Mutating an antibody Fv against a Flammeovirga DUF2384 protein

The surface covered by this antibody Fv lies mainly at the C-terminal end of its target, a DUF2384 domain-containing protein from Flammeovirga. It comprises a helix rich in charged and aromatic side chains, the short tail after it, and parts of a neighbouring loop and helix. All structures and binding changes here come from a computer model's assessment of predicted interfaces, not from measurement.

Target sequence: MIIESEFKIRSRKKNVYSFEDIGIHWENDFDIVNIINESTAPITIVEYIIKLYNFSTKDYDKFFNIKYTTYKDRKNKNEKANHHILSNAIALKEIYDLGLSTFGDKDKFMHWLGKKNIAMGGTSPKDILHTDSGRNIVLETLHRIEYGMFA

Starting Fv: VH: EVQLVESGGGLVQPGGSLRLSCVASGLSFSNSASSWVRQAPGKGLEWVSAILRPRDYTYYSDSVKGRFTISRDSSMNTLYLQMDSLRVEDTAVYFCARFVRRRRRRRRGRRKFEVYWGQGTLVTVSS VL: QSVVTQPPSVSAAPGQKVTISCSGGSFNGEDFIISWYQQLPGTAPKLLIYDQNQRASGIPDRFSGSKSGTSATLDITGLQTGDEADYYCGTVEVITFKVVFGGGTKLTVL

Predicted complex (target, then binder):
Amino acid sequence: MIIESEFKIRSRKKNVYSFEDIGIHWENDFDIVNIINESTAPITIVEYIIKLYNFSTKDYDKFFNIKYTTYKDRKNKNEKANHHILSNAIALKEIYDLGLSTFGDKDKFMHWLGKKNIAMGGTSPKDILHTDSGRNIVLETLHRIEYGMFA
Amino acid sequence: EVQLVESGGGLVQPGGSLRLSCVASGLSFSNSASSWVRQAPGKGLEWVSAILRPRDYTYYSDSVKGRFTISRDSSMNTLYLQMDSLRVEDTAVYFCARFVRRRRRRRRGRRKFEVYWGQGTLVTVSS
Amino acid sequence: QSVVTQPPSVSAAPGQKVTISCSGGSFNGEDFIISWYQQLPGTAPKLLIYDQNQRASGIPDRFSGSKSGTSATLDITGLQTGDEADYYCGTVEVITFKVVFGGGTKLTVL
Repeated sequence: MIIESEFKIRSRKKNVYSFEDIGIHWENDFDIVNIINESTAPITIVEYIIKLYNFSTKDYDKFFNIKYTTYKDRKNKNEKANHHILSNAIALKEIYDLGLSTFGDKDKFMHWLGKKNIAMGGTSPKDILHTDSGRNIVLETLHRIEYGMFA
Repeated sequence: EVQLVESGGGLVQPGGSLRLSCVASGLSFSNSASSWVRQAPGKGLEWVSAILRPRDYTYYSDSVKGRFTISRDSSMNTLYLQMDSLRVEDTAVYFCARFVRRRRRRRRGRRKFEVYWGQGTLVTVSS
Repeated sequence: QSVVTQPPSVSAAPGQKVTISCSGGSFNGEDFIISWYQQLPGTAPKLLIYDQNQRASGIPDRFSGSKSGTSATLDITGLQTGDEADYYCGTVEVITFKVVFGGGTKLTVL
């Protein structure tokens, strides 16, 4: 039996690809600029990010400005992610990877992501991830935490 | 073997300027942080400044903010501290410290961090 | 800047235990991160403890750190003459990114 979970969705869909699956890699900000300007990705990169963060169907609109029903239509038509969608997906992937590295544990990172804290103005990091400014704040805060481990 | 070598220290009058350099050898940086820490003769450690990768966020202690500028070159082998409007209180041995984050071997698991220090370079601010 | 206080000196005989304190504002929660450094005379500092209680690579388990309330501590058990050094706590307040070392503690092994 396939469970109605992240695993079931991945197994059934087989065409929801990670950045690794489609050959998109970066090591620095210059690579990211080149990828955004020169690469294409399937629209399913949106679903990859939603699944990565264990987000809900409401979060398609919140993070990508695509209602879930519109996303499903575009997926069925095999559409490509536009420049803005790709840029947002890369930014969210970068934060996810850094958060996992910083905390060493997915559950700890997800807990921190959902916890209200003073650094986020009394909101949680998750609550501000949908904006460019909020992502920059979250990214900087993760770097400060990592530095603080050794300072 | 990893080595960090500070240079650029010396004797300078109040109000003068110096630029410190910290050159790494035997080390290739990726996603690392760097800092300057100083120690006045016979005194404790004082944090001065840091630059955090990959976005190069810069931070300064209140005692040097507006007078000192931390930077690095694009190769990431050299760290700089530009010191302007120097004061007698800035007299100290200046150490560079570099945080090295090992490449990810797996998508999860504990990251290995190492901190390397240079031997220090003496800055003396005196009339 | 915030003041972080350490005792200026501590001493004990070989084989004994010492505790070095580090106190300042609130050290509660995830907003403050504490580290400990050893500095032998004429040398650069060496990281002992990071992230409150994690030993750096190559540091024996007779060194341990903890944090609670308004203080953090470094415990050294089984003292050896080679442990004679200056010890500093490093503190990072994440929200403001204030990085402050304690004033240092000279450990003498008698």

Numbering runs sequentially along each chain. Binder residues are marked VH or VL, and unmarked residues belong to the target. Each design is built on and compared with the template, the best sequence so far, beginning with the starting Fv.

Problem 1. VH Arg107 in CDR-H3 has no steady target contact, while framework VL Tyr50 packs against Met149 and Phe150. What does VH R107K + VL Y50L do?

Solution. The design is predicted to bind worse, and the template stays. No reliable pose emerges, so the new contacts are unknown. Losing an aromatic ring beside Phe150 may matter, but the two mutations cannot be separated.

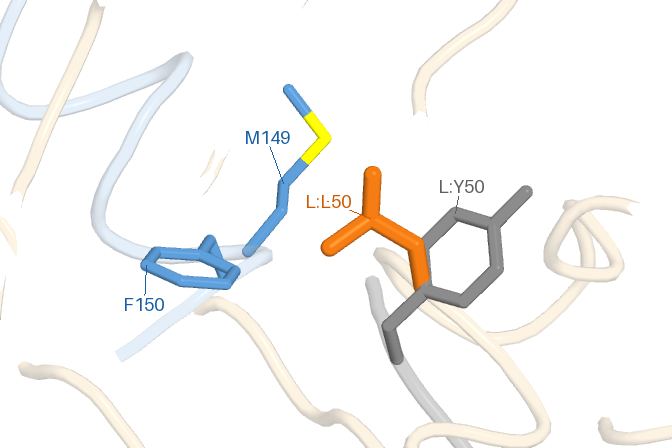
VL Y50L beside Met149 and Phe150, with the old side chain gray, the new one orange and target residues blue. Here and below, any dashes link polar atoms that lie close in one sampled model; some don't hold up in repeat predictions, and the text doesn't count them.

Problem 2. VH Arg101 in CDR-H3 lies against Glu146 and forms a salt bridge with it. How does VH R101K fare?

Solution. Predicted binding is improved, and this becomes the template. Lysine keeps the salt bridge, though not the packing. Its smaller charged group may fit more easily beside Glu146.

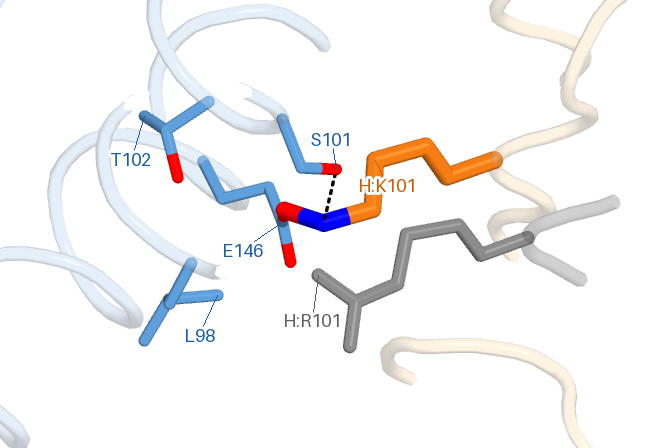
VH R101K with Leu98, Ser101, Thr102 and Glu146.

Problem 3. VL Tyr50 touches Met149 and Phe150, and VL Gly90 in CDR-L3 only grazes Ala151. What follows from VL Y50F + G90P?

Solution. The pair is predicted to bind better and is carried forward. VL Phe50 retains the Phe150 contact alone, and VL Pro90 packs against Ala151. Meanwhile VL Ser35 loses its hydrogen bond to Ala151, VL Tyr37 its packing there, and VH Pro54 its packing on His143. Proline may fill space and stiffen the loop, but either mutation could supply the gain.

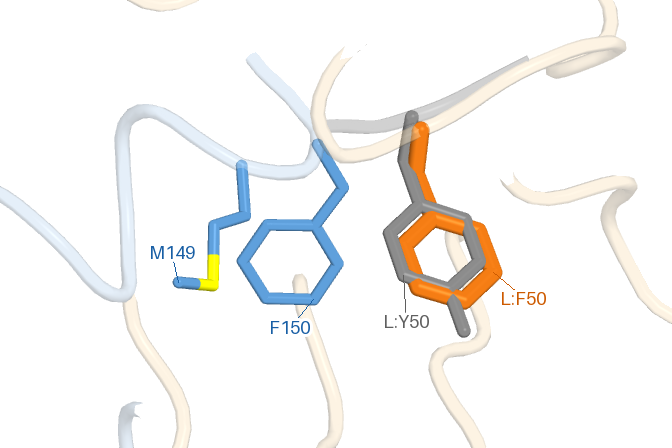
VL Y50F with Met149 and Phe150.

Problem 4. VL Ile33 in CDR-L1 rests on Ile145, Gly148 and Met149. What is the effect of VL I33V?

Solution. Predicted binding is reduced, so isoleucine stays. Valine, one carbon smaller, no longer reaches Ile145, which probably leaves this hydrophobic patch underfilled. The salt bridge from VL Glu30 to Lys115 also disappears.

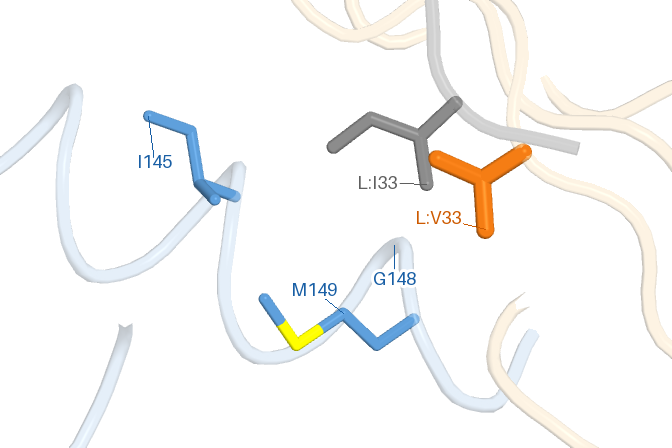
VL I33V with Ile145, Gly148 and Met149.

Problem 5. VH Ser28 in CDR-H1 makes no lasting target contact, and VH Glu114 in CDR-H3 just brushes Phe150. What happens with VH S28T + E114F?

Solution. This design is predicted to bind worse and is set aside. Neither new residue holds a contact, the pose shifts, and VH Phe113 leaves Met149. The added ring finds no partner on the target, though the contacts do not reveal which mutation is responsible.

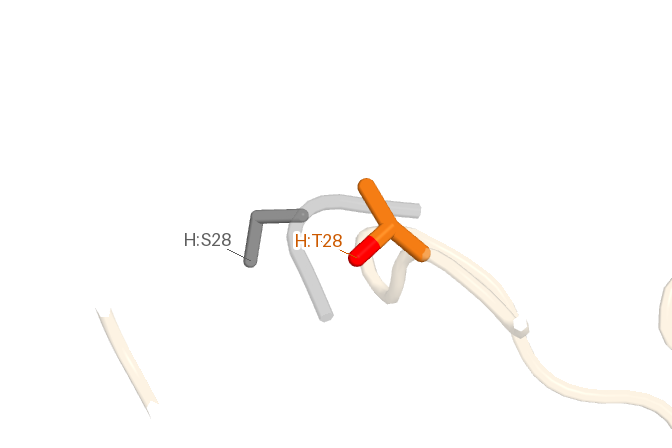
VH S28T, with the old binder laid onto the new pose and no target residue near enough to draw.

Problem 6. VH Phe99 in CDR-H3 packs against Tyr147, Phe150 and Ala151. How does VH F99Y compare?

Solution. It is predicted to bind better and becomes the template. Tyrosine touches the same residues, while VH Ser35 stops packing on Tyr147. The site seems to accept a more polar ring, but no new contact explains the gain.

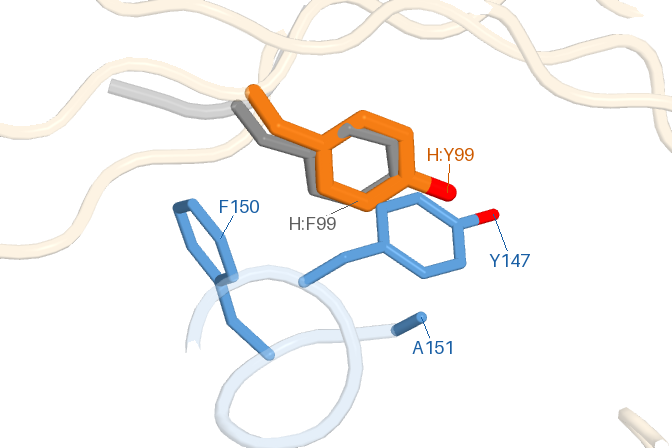
VH F99Y with Tyr147, Phe150 and Ala151.

Problem 7. VH Tyr59 in CDR-H2 hydrogen-bonds to Glu140 and Arg144 and lies against the latter. What does VH Y59F do?

Solution. Predicted binding is reduced, and tyrosine is retained. Phenylalanine still packs on Arg144 but makes neither hydrogen bond. The hydroxyl therefore appears valuable beside these charged side chains.

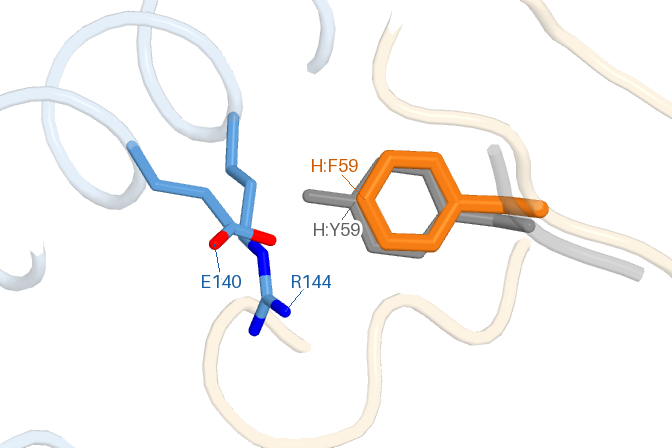
VH Y59F with Glu140 and Arg144.

Problem 8. VH Asn31 in CDR-H1 has no stable contact with the target. What comes of VH N31L?

Solution. Predicted binding is essentially unchanged, and the template stands. Leucine also stays clear of the target, which probably explains the indifference. VH Ser32 gains a hydrogen bond to Glu146 and VL Tyr37 packs on Phe150, without evident benefit.

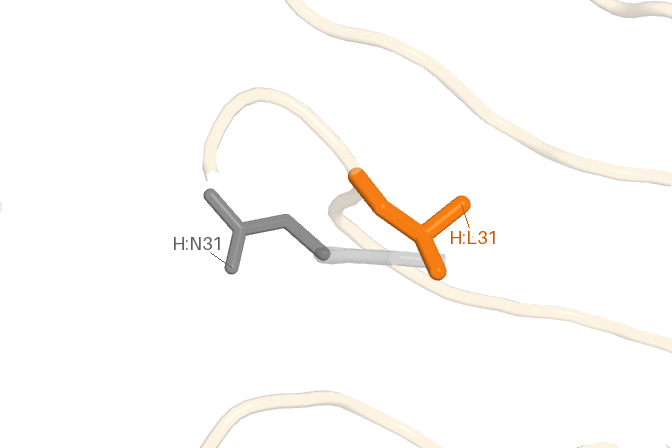
VH N31L, with no target residue near enough to draw.

Problem 9. VH Arg53 in CDR-H2 makes a backbone hydrogen bond to His143, and VH Tyr99 contacts Tyr147, Phe150 and Ala151. How does VH R53L + Y99H fare?

Solution. Predicted binding is improved, and both mutations enter the template. VH Leu53 hardly touches His143, but VH His99 keeps the ring's packing and adds a hydrogen bond to the Phe150 backbone. VH Ser35 now hydrogen-bonds to Tyr147, and VL Tyr37 packs on Ala151 and bonds to its backbone. A compact polar ring plausibly permits this network, although its share of the gain is not isolated.

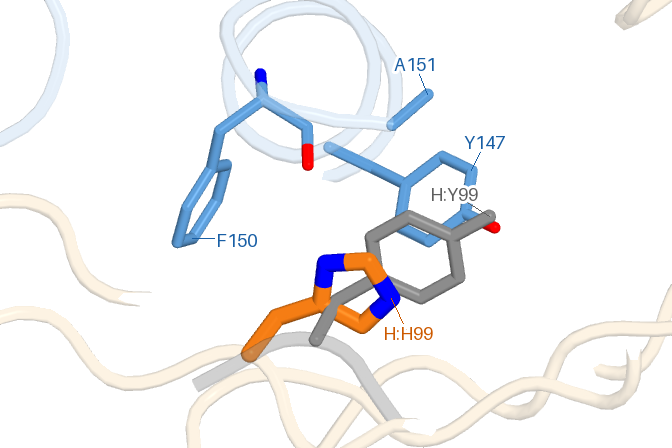
VH Y99H with Tyr147, Phe150 and Ala151.

Problem 10. VH Leu52 in CDR-H2 sits against His143, Arg144 and Tyr147. What is the result of VH L52P?

Solution. The design is predicted to bind far worse and is dropped. Proline only skims His143 and Tyr147. VH Ser35 loses its bond to Tyr147, and VH Tyr59 its packing on Arg144. Proline likely lacks the reach to cover this helix face and may distort the loop.

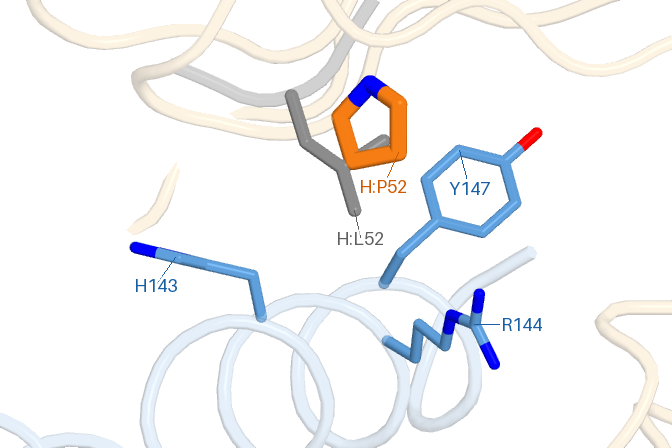
VH L52P with His143, Arg144 and Tyr147.

Problem 11. VH His99 packs among Tyr147, Phe150 and Ala151 and bonds to the Phe150 backbone. What does VH H99K bring?

Solution. Predicted binding is greatly reduced, so histidine remains. Lysine touches Phe150 and bonds to the Glu146 backbone instead, abandoning Tyr147 and Ala151. The pose shifts, and VH Arg111 lets go of Thr102 and Phe103. A flexible charged chain seems a poor substitute for a flat ring in this aromatic pocket.

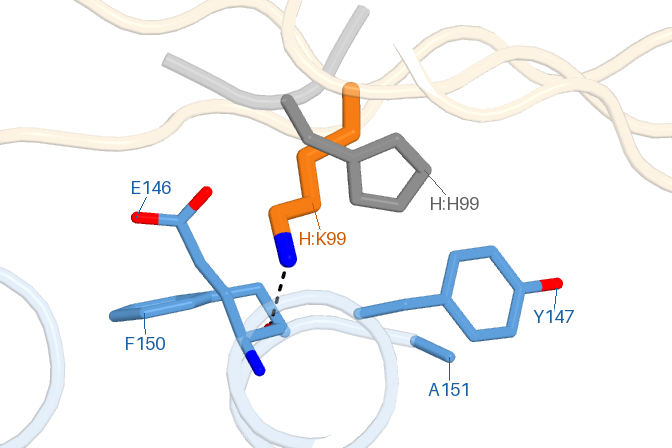
VH H99K with Glu146, Tyr147, Phe150 and Ala151.

Problem 12. VH Leu52 covers His143, Arg144 and Tyr147, while VH Phe113 in CDR-H3 covers Met149 and Phe150. What happens with VH L52T + F113T?

Solution. The pair is predicted to bind much worse, and neither mutation is kept. VH Thr52 misses Arg144, VH Thr113 misses Met149, and the bond from VH Ser35 to Tyr147 is lost. Both mutations shrink a hydrophobic side chain, so thinner packing at either site could be the cause.

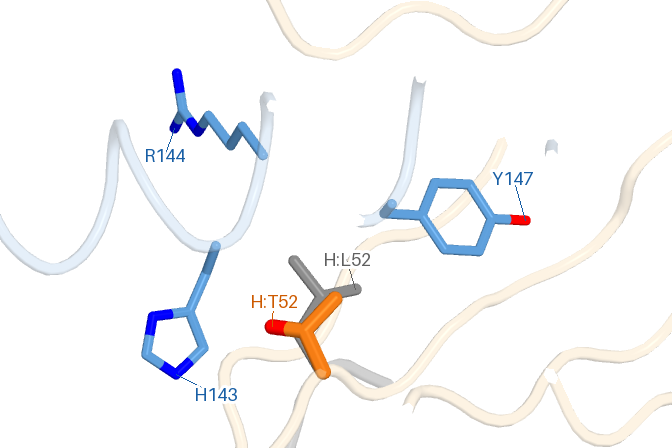
VH L52T with His143, Arg144 and Tyr147.

Problem 13. VH Ser35 in CDR-H1 touches and hydrogen-bonds to Tyr147, and VH Tyr57 in CDR-H2 packs on Glu140 and His143. How does VH S35G + Y57R compare?

Solution. Predicted binding is sharply reduced, and the template is unaltered. VH Gly35 loses Tyr147. VH Arg57 gains a salt bridge to Glu140 but leaves His143, while nearby VH Arg55 loses its Leu139 packing and its salt bridges to Asp29 and Glu94. The new charge pair apparently cannot offset these losses, whichever mutation drives them.

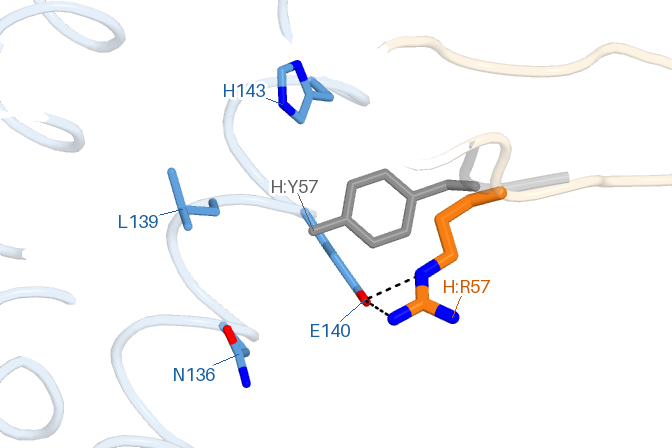
VH Y57R with Asn136, Leu139, Glu140 and His143.

Problem 14. VH Leu52 spans His143, Arg144 and Tyr147, and VH Pro54 in the same loop lightly touches His143. What does VH L52I + P54D do?

Solution. It is predicted to bind worse and is not adopted. VH Ile52 packs only on His143, VH Asp54 grazes Tyr17 and His143, and VH Ser35 loses its Tyr147 bond. Isoleucine branches nearer the backbone than leucine and may fit less well, though replacing proline could also contribute.

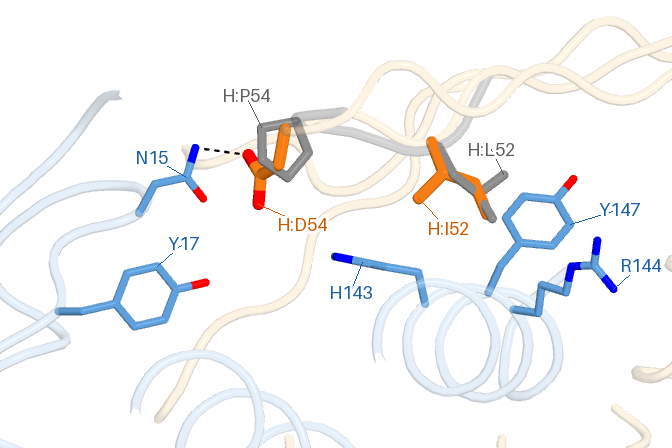
VH L52I + P54D with Asn15, Tyr17, His143, Arg144 and Tyr147.

Problem 15. VL Ile33 contacts Ile145, Gly148 and Met149. How does VL I33L fare?

Solution. Predicted binding is about the same, so the template keeps isoleucine. Leucine preserves these contacts, although VH His99 stops packing on Ala151. Taken with the valine design, this suggests that size matters more here than branching.

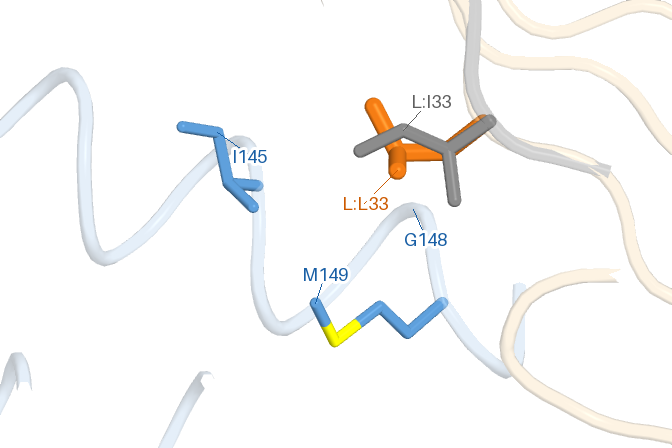
VL I33L with Ile145, Gly148 and Met149, the old binder laid onto the new pose.

Problem 16. VH His99 contacts Tyr147, Phe150 and Ala151, and VL Ile33 contacts Ile145, Gly148 and Met149. What follows from VH H99Y + VL I33V?

Solution. Predicted binding is reduced, and the template stays. VH Tyr99 lacks the Ala151 contact and the Phe150 backbone bond, VL Val33 again misses Ile145, and VH Ser35 loses its bond to Tyr147. Since valine alone already reduces predicted binding in design 4, this does not establish histidine's advantage over tyrosine.

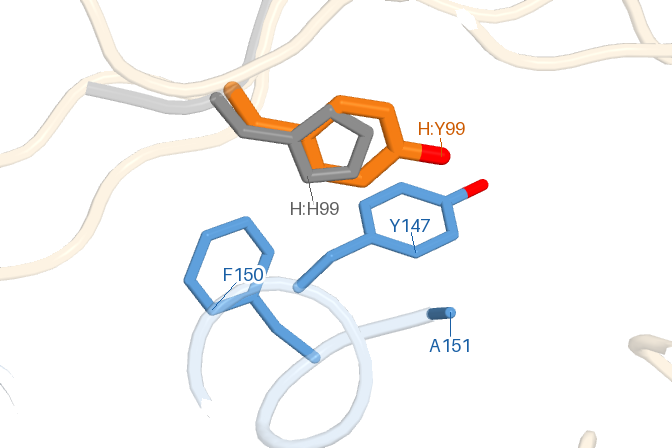
VH H99Y with Tyr147, Phe150 and Ala151.

The best overall is design 9, carrying VH R53L + F99H + R101K and VL Y50F + G90P relative to the start. It is predicted to bind far better than the starting Fv, with a confidently modelled interface.

Final sequence: VH: EVQLVESGGGLVQPGGSLRLSCVASGLSFSNSASSWVRQAPGKGLEWVSAILLPRDYTYYSDSVKGRFTISRDSSMNTLYLQMDSLRVEDTAVYFCARHVKRRRRRRRGRRKFEVYWGQGTLVTVSS VL: QSVVTQPPSVSAAPGQKVTISCSGGSFNGEDFIISWYQQLPGTAPKLLIFDQNQRASGIPDRFSGSKSGTSATLDITGLQTGDEADYYCPTVEVITFKVVFGGGTKLTVL

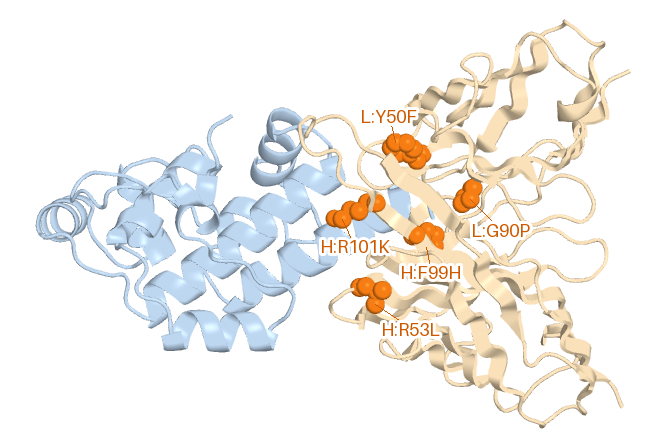
The final complex, with the target pale blue, the binder pale orange and side chains differing from the start as orange spheres.

The predictions favor close packing around the target's last helix and tail, especially Tyr147 and Phe150. They favor leucine at VH 52 across His143, Arg144 and Tyr147, and a ring at VH 99, where tyrosine surpasses phenylalanine and the best design has histidine. VL 33 suits isoleucine or leucine, long enough to reach Ile145. The best design also surrounds the tail with VH Phe113, VL Phe50 and VL Pro90, though none is tested alone.

Among polar contacts, the predictions favor the VH Tyr59 hydroxyl at Glu140 and Arg144, and VH Lys101 opposite Glu146. VH Ser35, Arg55 and Tyr57 have less direct support. They argue against proline at VH 52, lysine at VH 99, phenylalanine at VH 59 and valine at VL 33, and offer no reward for added hydrophobic bulk that never reaches the target.